Interviewer: A phenylalanine sits on a strand of our target, a PilZ domain-containing protein from Methylophaga. The target sequence is MTGQDYEEKRDFFRMRVNGPVNIKRQDQAEFFHAEGLDLSASGLSLISDETVIEGEILQISIKSHNPELADFVAEAEVVRVQPLDEHPGKFNISVKFTTIY

The starting nanobody is DVQLVESGGGLVQAGGSLRLSCAASGFTFSKSNMYWGRQAPGKGREWVSGIAFVLNMTAYASSVKGRFTISRDNAKNTLYLQMNNLKPEDTALYYCAREKVGNFGGGTIKIDHWGQGTQVTVSS

Modelled complex:
């Protein structure tokens, strides 16, 4: 098996956020909630009722349910926005972390 | 240089337990997503478990859920895999892995470093 074969044939292993992700758009006072999907070392994907613009910088927070861990807080750049064909008004949003607090 | 060194493998009877360790050096461990993979003889490599630096979120292959526990100790730069209720089908070379930086959410997880592996052999 080559390295290419491994990538093509392996089940993609995904870590998922269990819980809401709070998002604040730059220069807006209001937060909105999104559902976290896949998590990687460099970013995450989201399902949201609100859309965003590619290249936009967002403030993102995820509440910790472990009292020994602080909440996760970061700034992230929107790298992809895709409407969900089967769910009008919902968007799949991918972001890349730019600053982690 | 990045180094990942696994230890803790061995021979164990079915139903037994082992704890694997992966000593990491040469990078910021606390900001890395880390994984365990395994490869049985004559088979392809498969994912076992992962742990994200974001809130230490974890994931497990369905074949090991409820039996294996991944954890990390950022002060010691060490990744762990507690393996309980071991079965002969768990026999494999177990590898520690670091996720490649620049992989964005929603895509395929890519690995830029693998350890050499530690052998786990489960006898019936």
């Amino acid at each position: 098996m080559t390295g290419q074969d491994y990538e093509e044939k392996r089940d993609f292993f995904r870590m998922r956020v269990n819980g809401p992700v709070n998002i604040k758009r730059q220069d807006q006072a209001e937060f909105f909630h999104a559902e976290g999907l896949d998590l990687s070392a460099s970013g995450l994907s989201l399902i949201s009722d609100e859309t965003v613009i590619e290249g936009e910088i967002l403030q993102i927070s995820i509440k910790s349910h472990n009292p020994e861990l602080a909440d996760f807080v970061a700034e992230a750049e929107v790298v992809r926005v895709q409407p969900l064909d089967e769910h009008p008004g919902k968007f799949n949003i991918s972001v890349k972390f730019t600053t982690i607090y | 240089d990045v180094q990942l060194v696994e230890s803790g493998g061995g021979l164990v009877q079915a139903g037994g337990s082992l704890r694997l360790s992966c000593a990491a050096s040469g990078f910021t461990f606390s900001k890395s997503n880390m994984y365990w993979g395994r490869q049985a003889p004559g088979k392809g490599r498969e994912w076992v478990s992962g742990i994200a630096f974001v809130l230490n979120m974890t994931a497990y292959a369905s074949s090991v859920k409820g039996r294996f526990t991944i954890s990390r100790d950022n002060a010691k730069n060490t990744l762990y895999l507690q393996m309980n209720n071991l079965k002969p089908e768990d026999t494999a070379l177990y590898y520690c892995a670091r996720e490649k930086v620049g992989n964005f959410g929603g895509g395929t997880i890519k690995i830029d470093h693998w350890g050499q592996g530690t052998q786990v052999t489960v006898s019936s």

How does it meet that ring?

Designer: With each chain numbered sequentially, the ring is target Phe72, covered by the binder's Val54 and Leu55 in CDR2. CDR3 hydrogen-bonds to target Ser40, Ala41 and Ser42. All structures and outcomes here are computed predictions, not measurements.

Interviewer: What does L55I+T108R+I109V do?

Designer: The predicted effect is strongly negative. Binder Leu55 lay against target Ile62, Ser64 and Phe72, while in CDR3, Thr108 met target Phe12 and Ile109 grazed the surface. The variant cannot be placed reliably, and no single edit can be blamed.

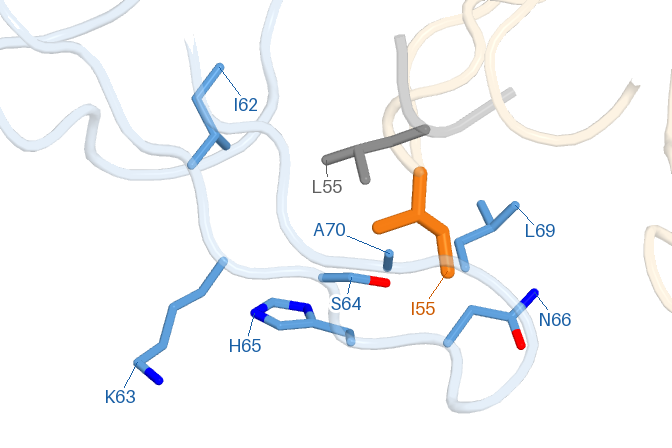
L55I near Ile62 and Ser64, with the old side chain gray, the new one orange and target residues blue. Dashes in these pictures mark polar contacts in a single prediction; the discussion ignores those that don't recur across predictions.

Interviewer: And E99Y, in CDR3?

Designer: It has a large negative predicted effect. Binder Glu99 touched target Ser40 and hydrogen-bonded to the Ala41 backbone. Tyrosine leaves no dependable pose, perhaps because its ring cannot fit where the carboxylate did.

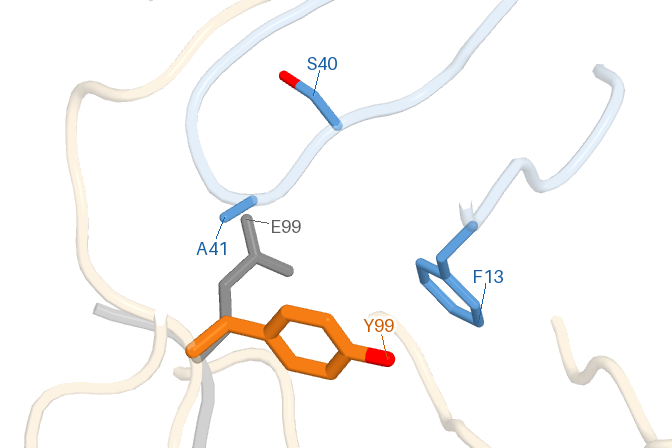
E99Y beside target Phe13, Ser40 and Ala41.

Interviewer: What about K31R, in CDR1?

Designer: The predicted effect is positive, making this the running best. Binder Lys31 had no lasting partner, whereas arginine rests on target Ile100, plausibly through its longer reach and flat tip. Binder Asn56 also picks up target Leu69.

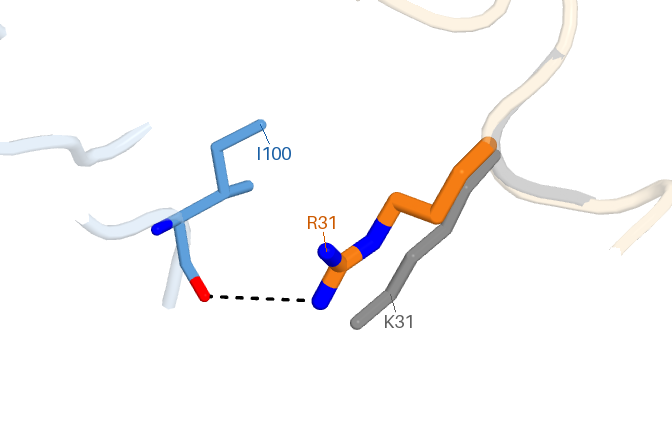
K31R beside target Ile100.

Interviewer: How does G50W fare on that background?

Designer: Its predicted effect is sharply negative. Gly50 in CDR2 only brushed target Phe13 and Met15, and tryptophan yields no reliable complex. There is probably too little room for an indole.

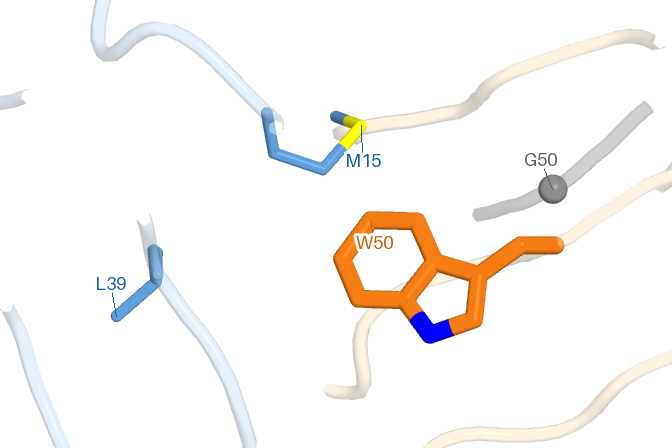
G50W near target Met15 and Leu39.

Interviewer: And I51V+E99Q+F104M?

Designer: The prediction is negative. Binder position 51 still skims target Met15, and Met104 in CDR3 keeps target Gly43 while adding Val95. Binder Gln99 meets target Ser40 but loses the hydrogen bond to Ala41, which may outweigh contacts gained elsewhere.

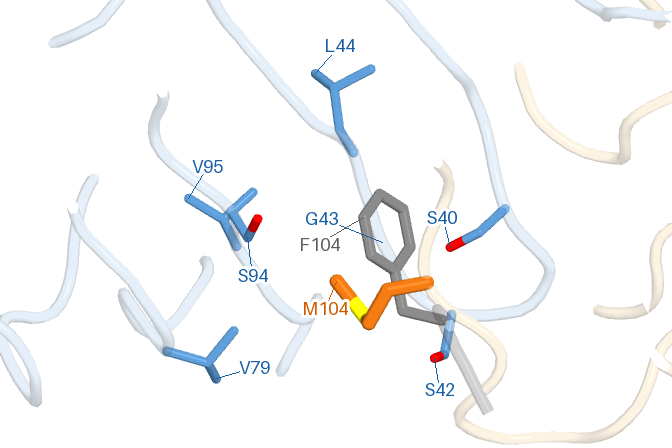
F104M among target Gly43, Val79 and Val95.

Interviewer: What comes of N33D+V54I+L55I+K110P?

Designer: A strongly negative predicted effect, with no trustworthy pose. Binder Asn33 touched target Ala41, binder Val54 and Leu55 shared target Phe72, and binder Lys110 had no regular partner. New charge, altered branching or proline's rigidity could each be responsible.

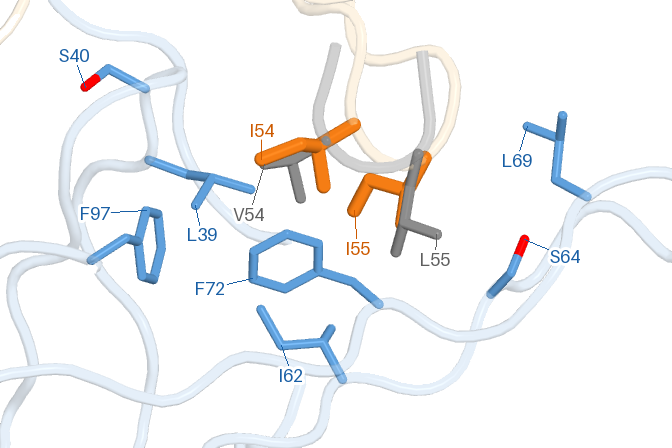
L55I and V54I near target Leu39, Ile62 and Phe72.

Interviewer: And M57I+K100A+G107D?

Designer: This becomes the running best, with a positive predicted effect. In CDR2, Ile57 keeps methionine's contact with target Val17 and adds Leu39. In CDR3, Ala100 now grazes target Ala41, and Asp107 forms a salt bridge with target Arg80 that glycine could not. Both hydrophobic fit and charge pairing may help.

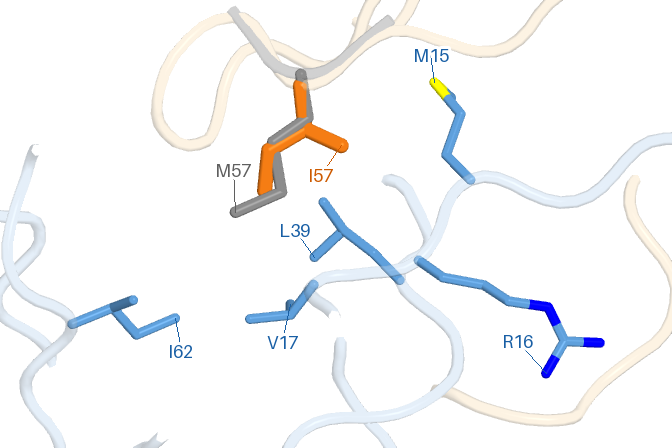
M57I beside target Val17 and Leu39.

Interviewer: What about A52Y+F104T+T108W?

Designer: The predicted effect is heavily negative. Binder Ala52 nestled against target Met15 and Leu39, binder Phe104 against target Ser42, Val79 and Lys96, and binder Thr108 hydrogen-bonded to target Arg10. No convincing pose remains, possibly through crowding at 52 or loss of the ring at 104.

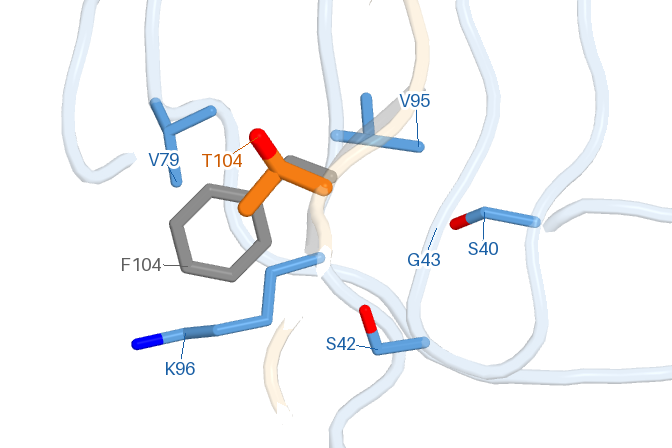
F104T near target Ser42, Val79 and Lys96.

Interviewer: How does L55F+G105N+I111P do?

Designer: It is strongly negative in the prediction. Binder Phe55 keeps leucine's partners and adds target Lys63, Leu69 and Asp71. In CDR3, Asn105 gains a backbone hydrogen bond to target Arg80, while position 111 stays unengaged. However, the binder shifts, and its Ala52, Val54 and Asn56 lose contacts, suggesting a poorer overall fit for CDR2.

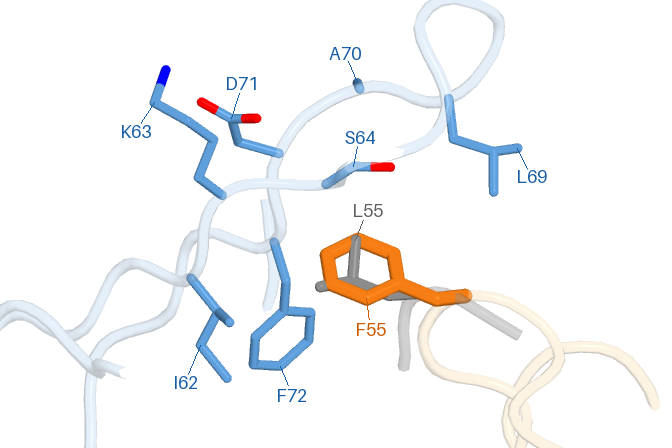
L55F among target Ile62, Leu69 and Phe72.

Interviewer: What happens with R31W+N33D+G50L+N103S?

Designer: The predicted effect is steeply negative, and the variant has no dependable placement. Binder Arg31 rested on target Ile100, binder Asn33 and Gly50 lay beside target Met15, and binder Asn103 made backbone hydrogen bonds with target Ser40 and Ser42. A buried charge at 33 or crowding at 50 could be at fault, but the edits cannot be separated.

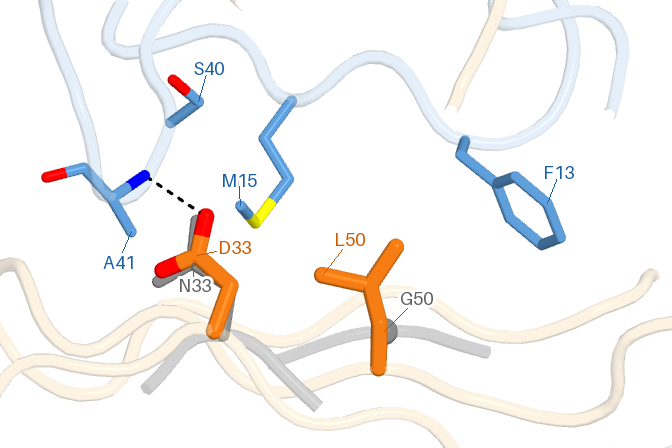
N33D and G50L near target Phe13, Met15, Ser40 and Ala41.

Interviewer: And K110D alone?

Designer: The predicted effect is neutral, so it is not kept. Neither charge finds a steady partner at this CDR3 position. Binder Asn103 loses backbone hydrogen bonds and Phe104 changes neighbours, with little net consequence.

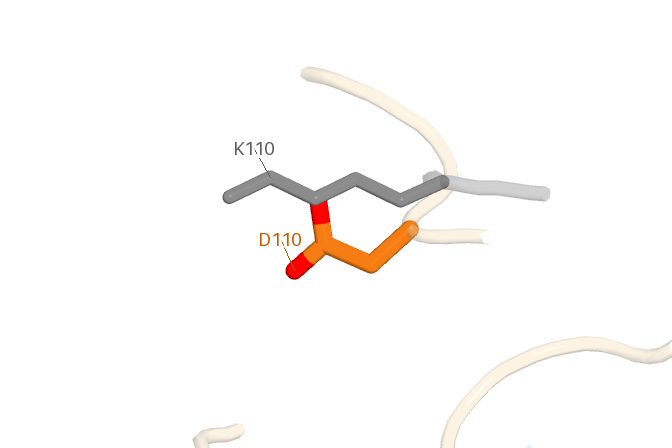
K110D, with no target residue close enough to draw.

Interviewer: What does N56E do?

Designer: The prediction is essentially unchanged, and asparagine stays. Either side chain at this CDR2 position leans on target Leu69, a contact that seems indifferent to the added charge.

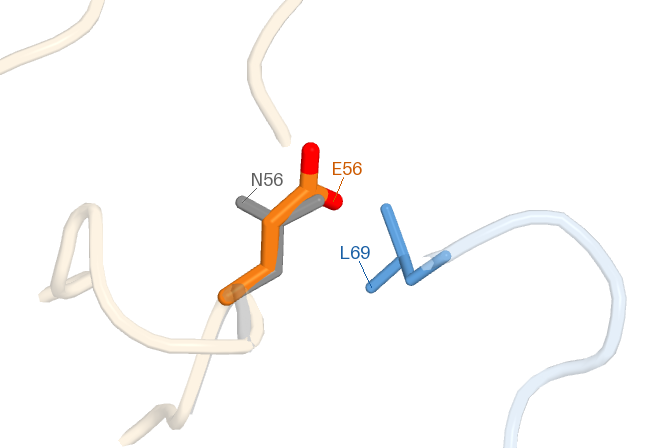
N56E beside target Leu69.

Interviewer: And R31M+F53W+V54F+I109Y?

Designer: The predicted effect is large and negative. Binder Arg31 and Phe53 shared target Ile100, binder Val54 sat among target Leu39, Phe72 and Phe97, and binder Ile109 skimmed target Ser40. The variant finds no reliable placement, so the larger aromatics may overfill the site.

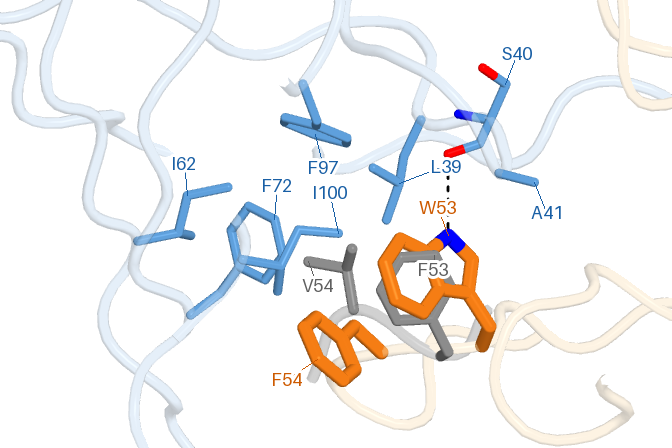
F53W and V54F near target Leu39, Phe72, Phe97 and Ile100.

Interviewer: What about T58I+V101P+T108Y+K110D?

Designer: A positive predicted effect makes it the running best. On the binder, Ile58, Tyr108 and Asp110 have no steady partners, and Thr108's hydrogen bond to target Arg10 is gone. Binder Pro101 only brushes target Ala41 and Ser42, so these contacts do not explain the gain. Proline might stiffen CDR3, where Phe104 now also reaches target Gly43, Ser94 and Val95.

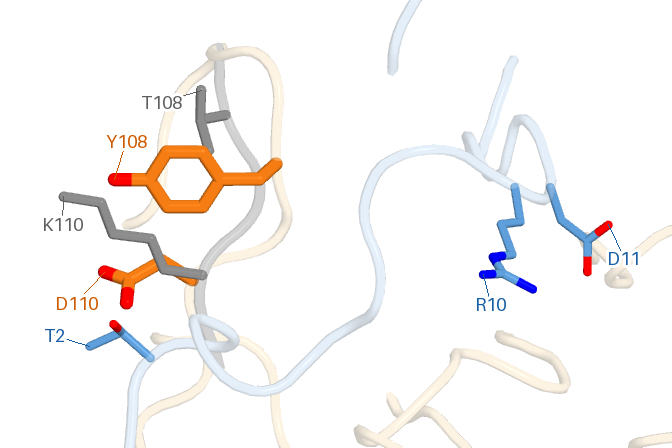
T108Y and K110D with target Thr2, Arg10 and Asp11.

Interviewer: How does I57L+P101V+F104Y compare?

Designer: Its predicted effect is sharply negative. Binder Leu57 keeps isoleucine's partners and Val101 grazes target Ser42. Binder Tyr104 gains Ser42 but loses target Gly43, Ser94 and Val95, and the pose moves. The added hydroxyl or a looser loop could be the cause.

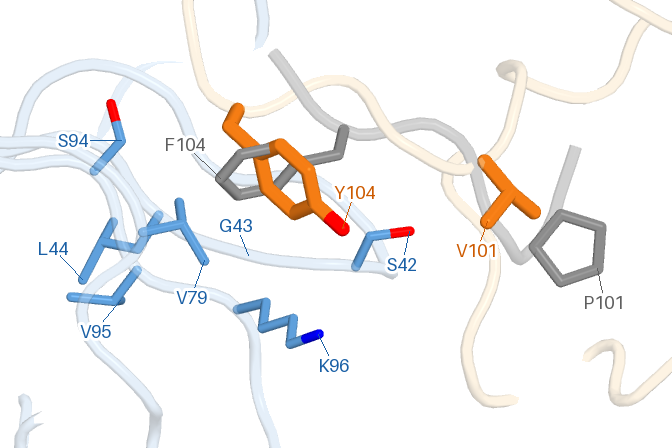
F104Y and P101V near target Ser42, Val79 and Lys96.

Interviewer: And R31K+I57M+A100L?

Designer: The prediction is strongly negative. Binder Met57 still meets target Val17 and Leu39, and binder Leu100, like alanine, hardly reaches target Ala41. But binder Lys31 lets go of target Ile100, and binder Phe53 of Ala41. That fits arginine's earlier benefit, though the other edits may contribute.

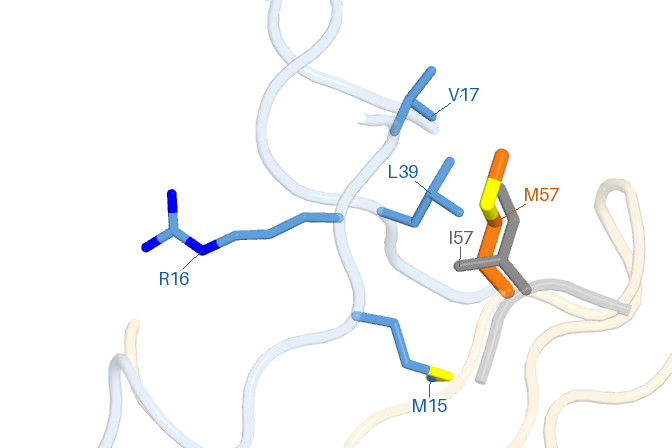
I57M beside target Val17 and Leu39.

Interviewer: What does A52L+F53M+L55S+F104Y do?

Designer: It has a large negative predicted effect, with no credible pose. Binder Ala52, Phe53, Leu55 and Phe104 rested on target Met15, Ile100, Phe72 and Val79 respectively, among others. Small, polar serine probably replaces leucine poorly, but no edit is isolated.

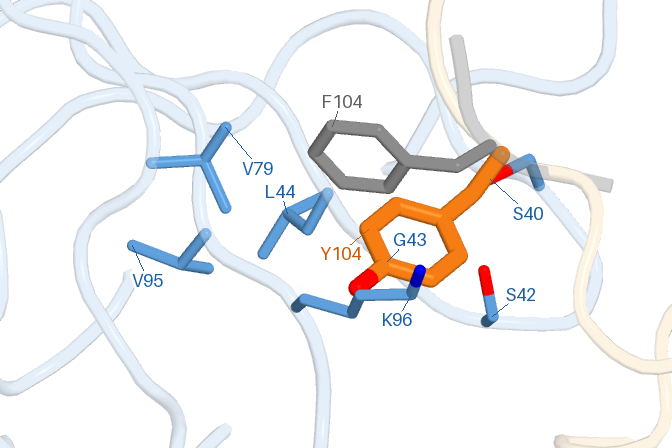
F104Y laid onto the earlier design's pose, near target Gly43, Val79 and Lys96.

Interviewer: Which design is best overall?

Designer: The one carrying K31R+M57I+T58I+K100A+V101P+G107D+T108Y+K110D, whose predicted effect relative to the start is strongly positive. Its sequence is DVQLVESGGGLVQAGGSLRLSCAASGFTFSRSNMYWGRQAPGKGREWVSGIAFVLNIIAYASSVKGRFTISRDNAKNTLYLQMNNLKPEDTALYYCAREAPGNFGGDYIDIDHWGQGTQVTVSS

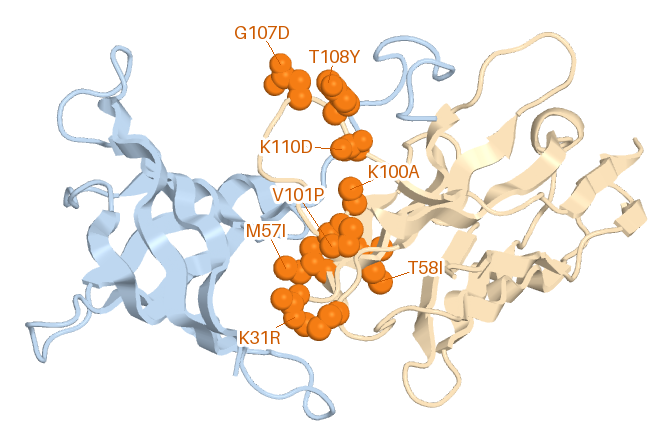
The final complex, with the target pale blue, the binder pale orange and changed side chains as orange spheres.

Interviewer: What does this target want from a binder?

Designer: The predictions favor closely fitted hydrophobic side chains in CDR2: Val54 and Leu55 on target Phe72, and Ile57 on target Val17 and Leu39. Binder Phe53 and Arg31 cover target Ile100, with arginine preferred to lysine. Binder Tyr35 and Trp47 lie on target Phe13, while binder positions 50 and 52 stay small beside target Met15. In CDR3, they favor Glu99 bonded to the target's Ala41 backbone, and Phe104 against target Gly43, Val79 and Val95.

They disfavor tryptophan at binder position 50 and tyrosine at 99. Reshaping 52 through 55 or replacing Phe104 also looks risky, though that evidence comes from combined edits. Binder positions 56 and 110 appear to tolerate a negative charge.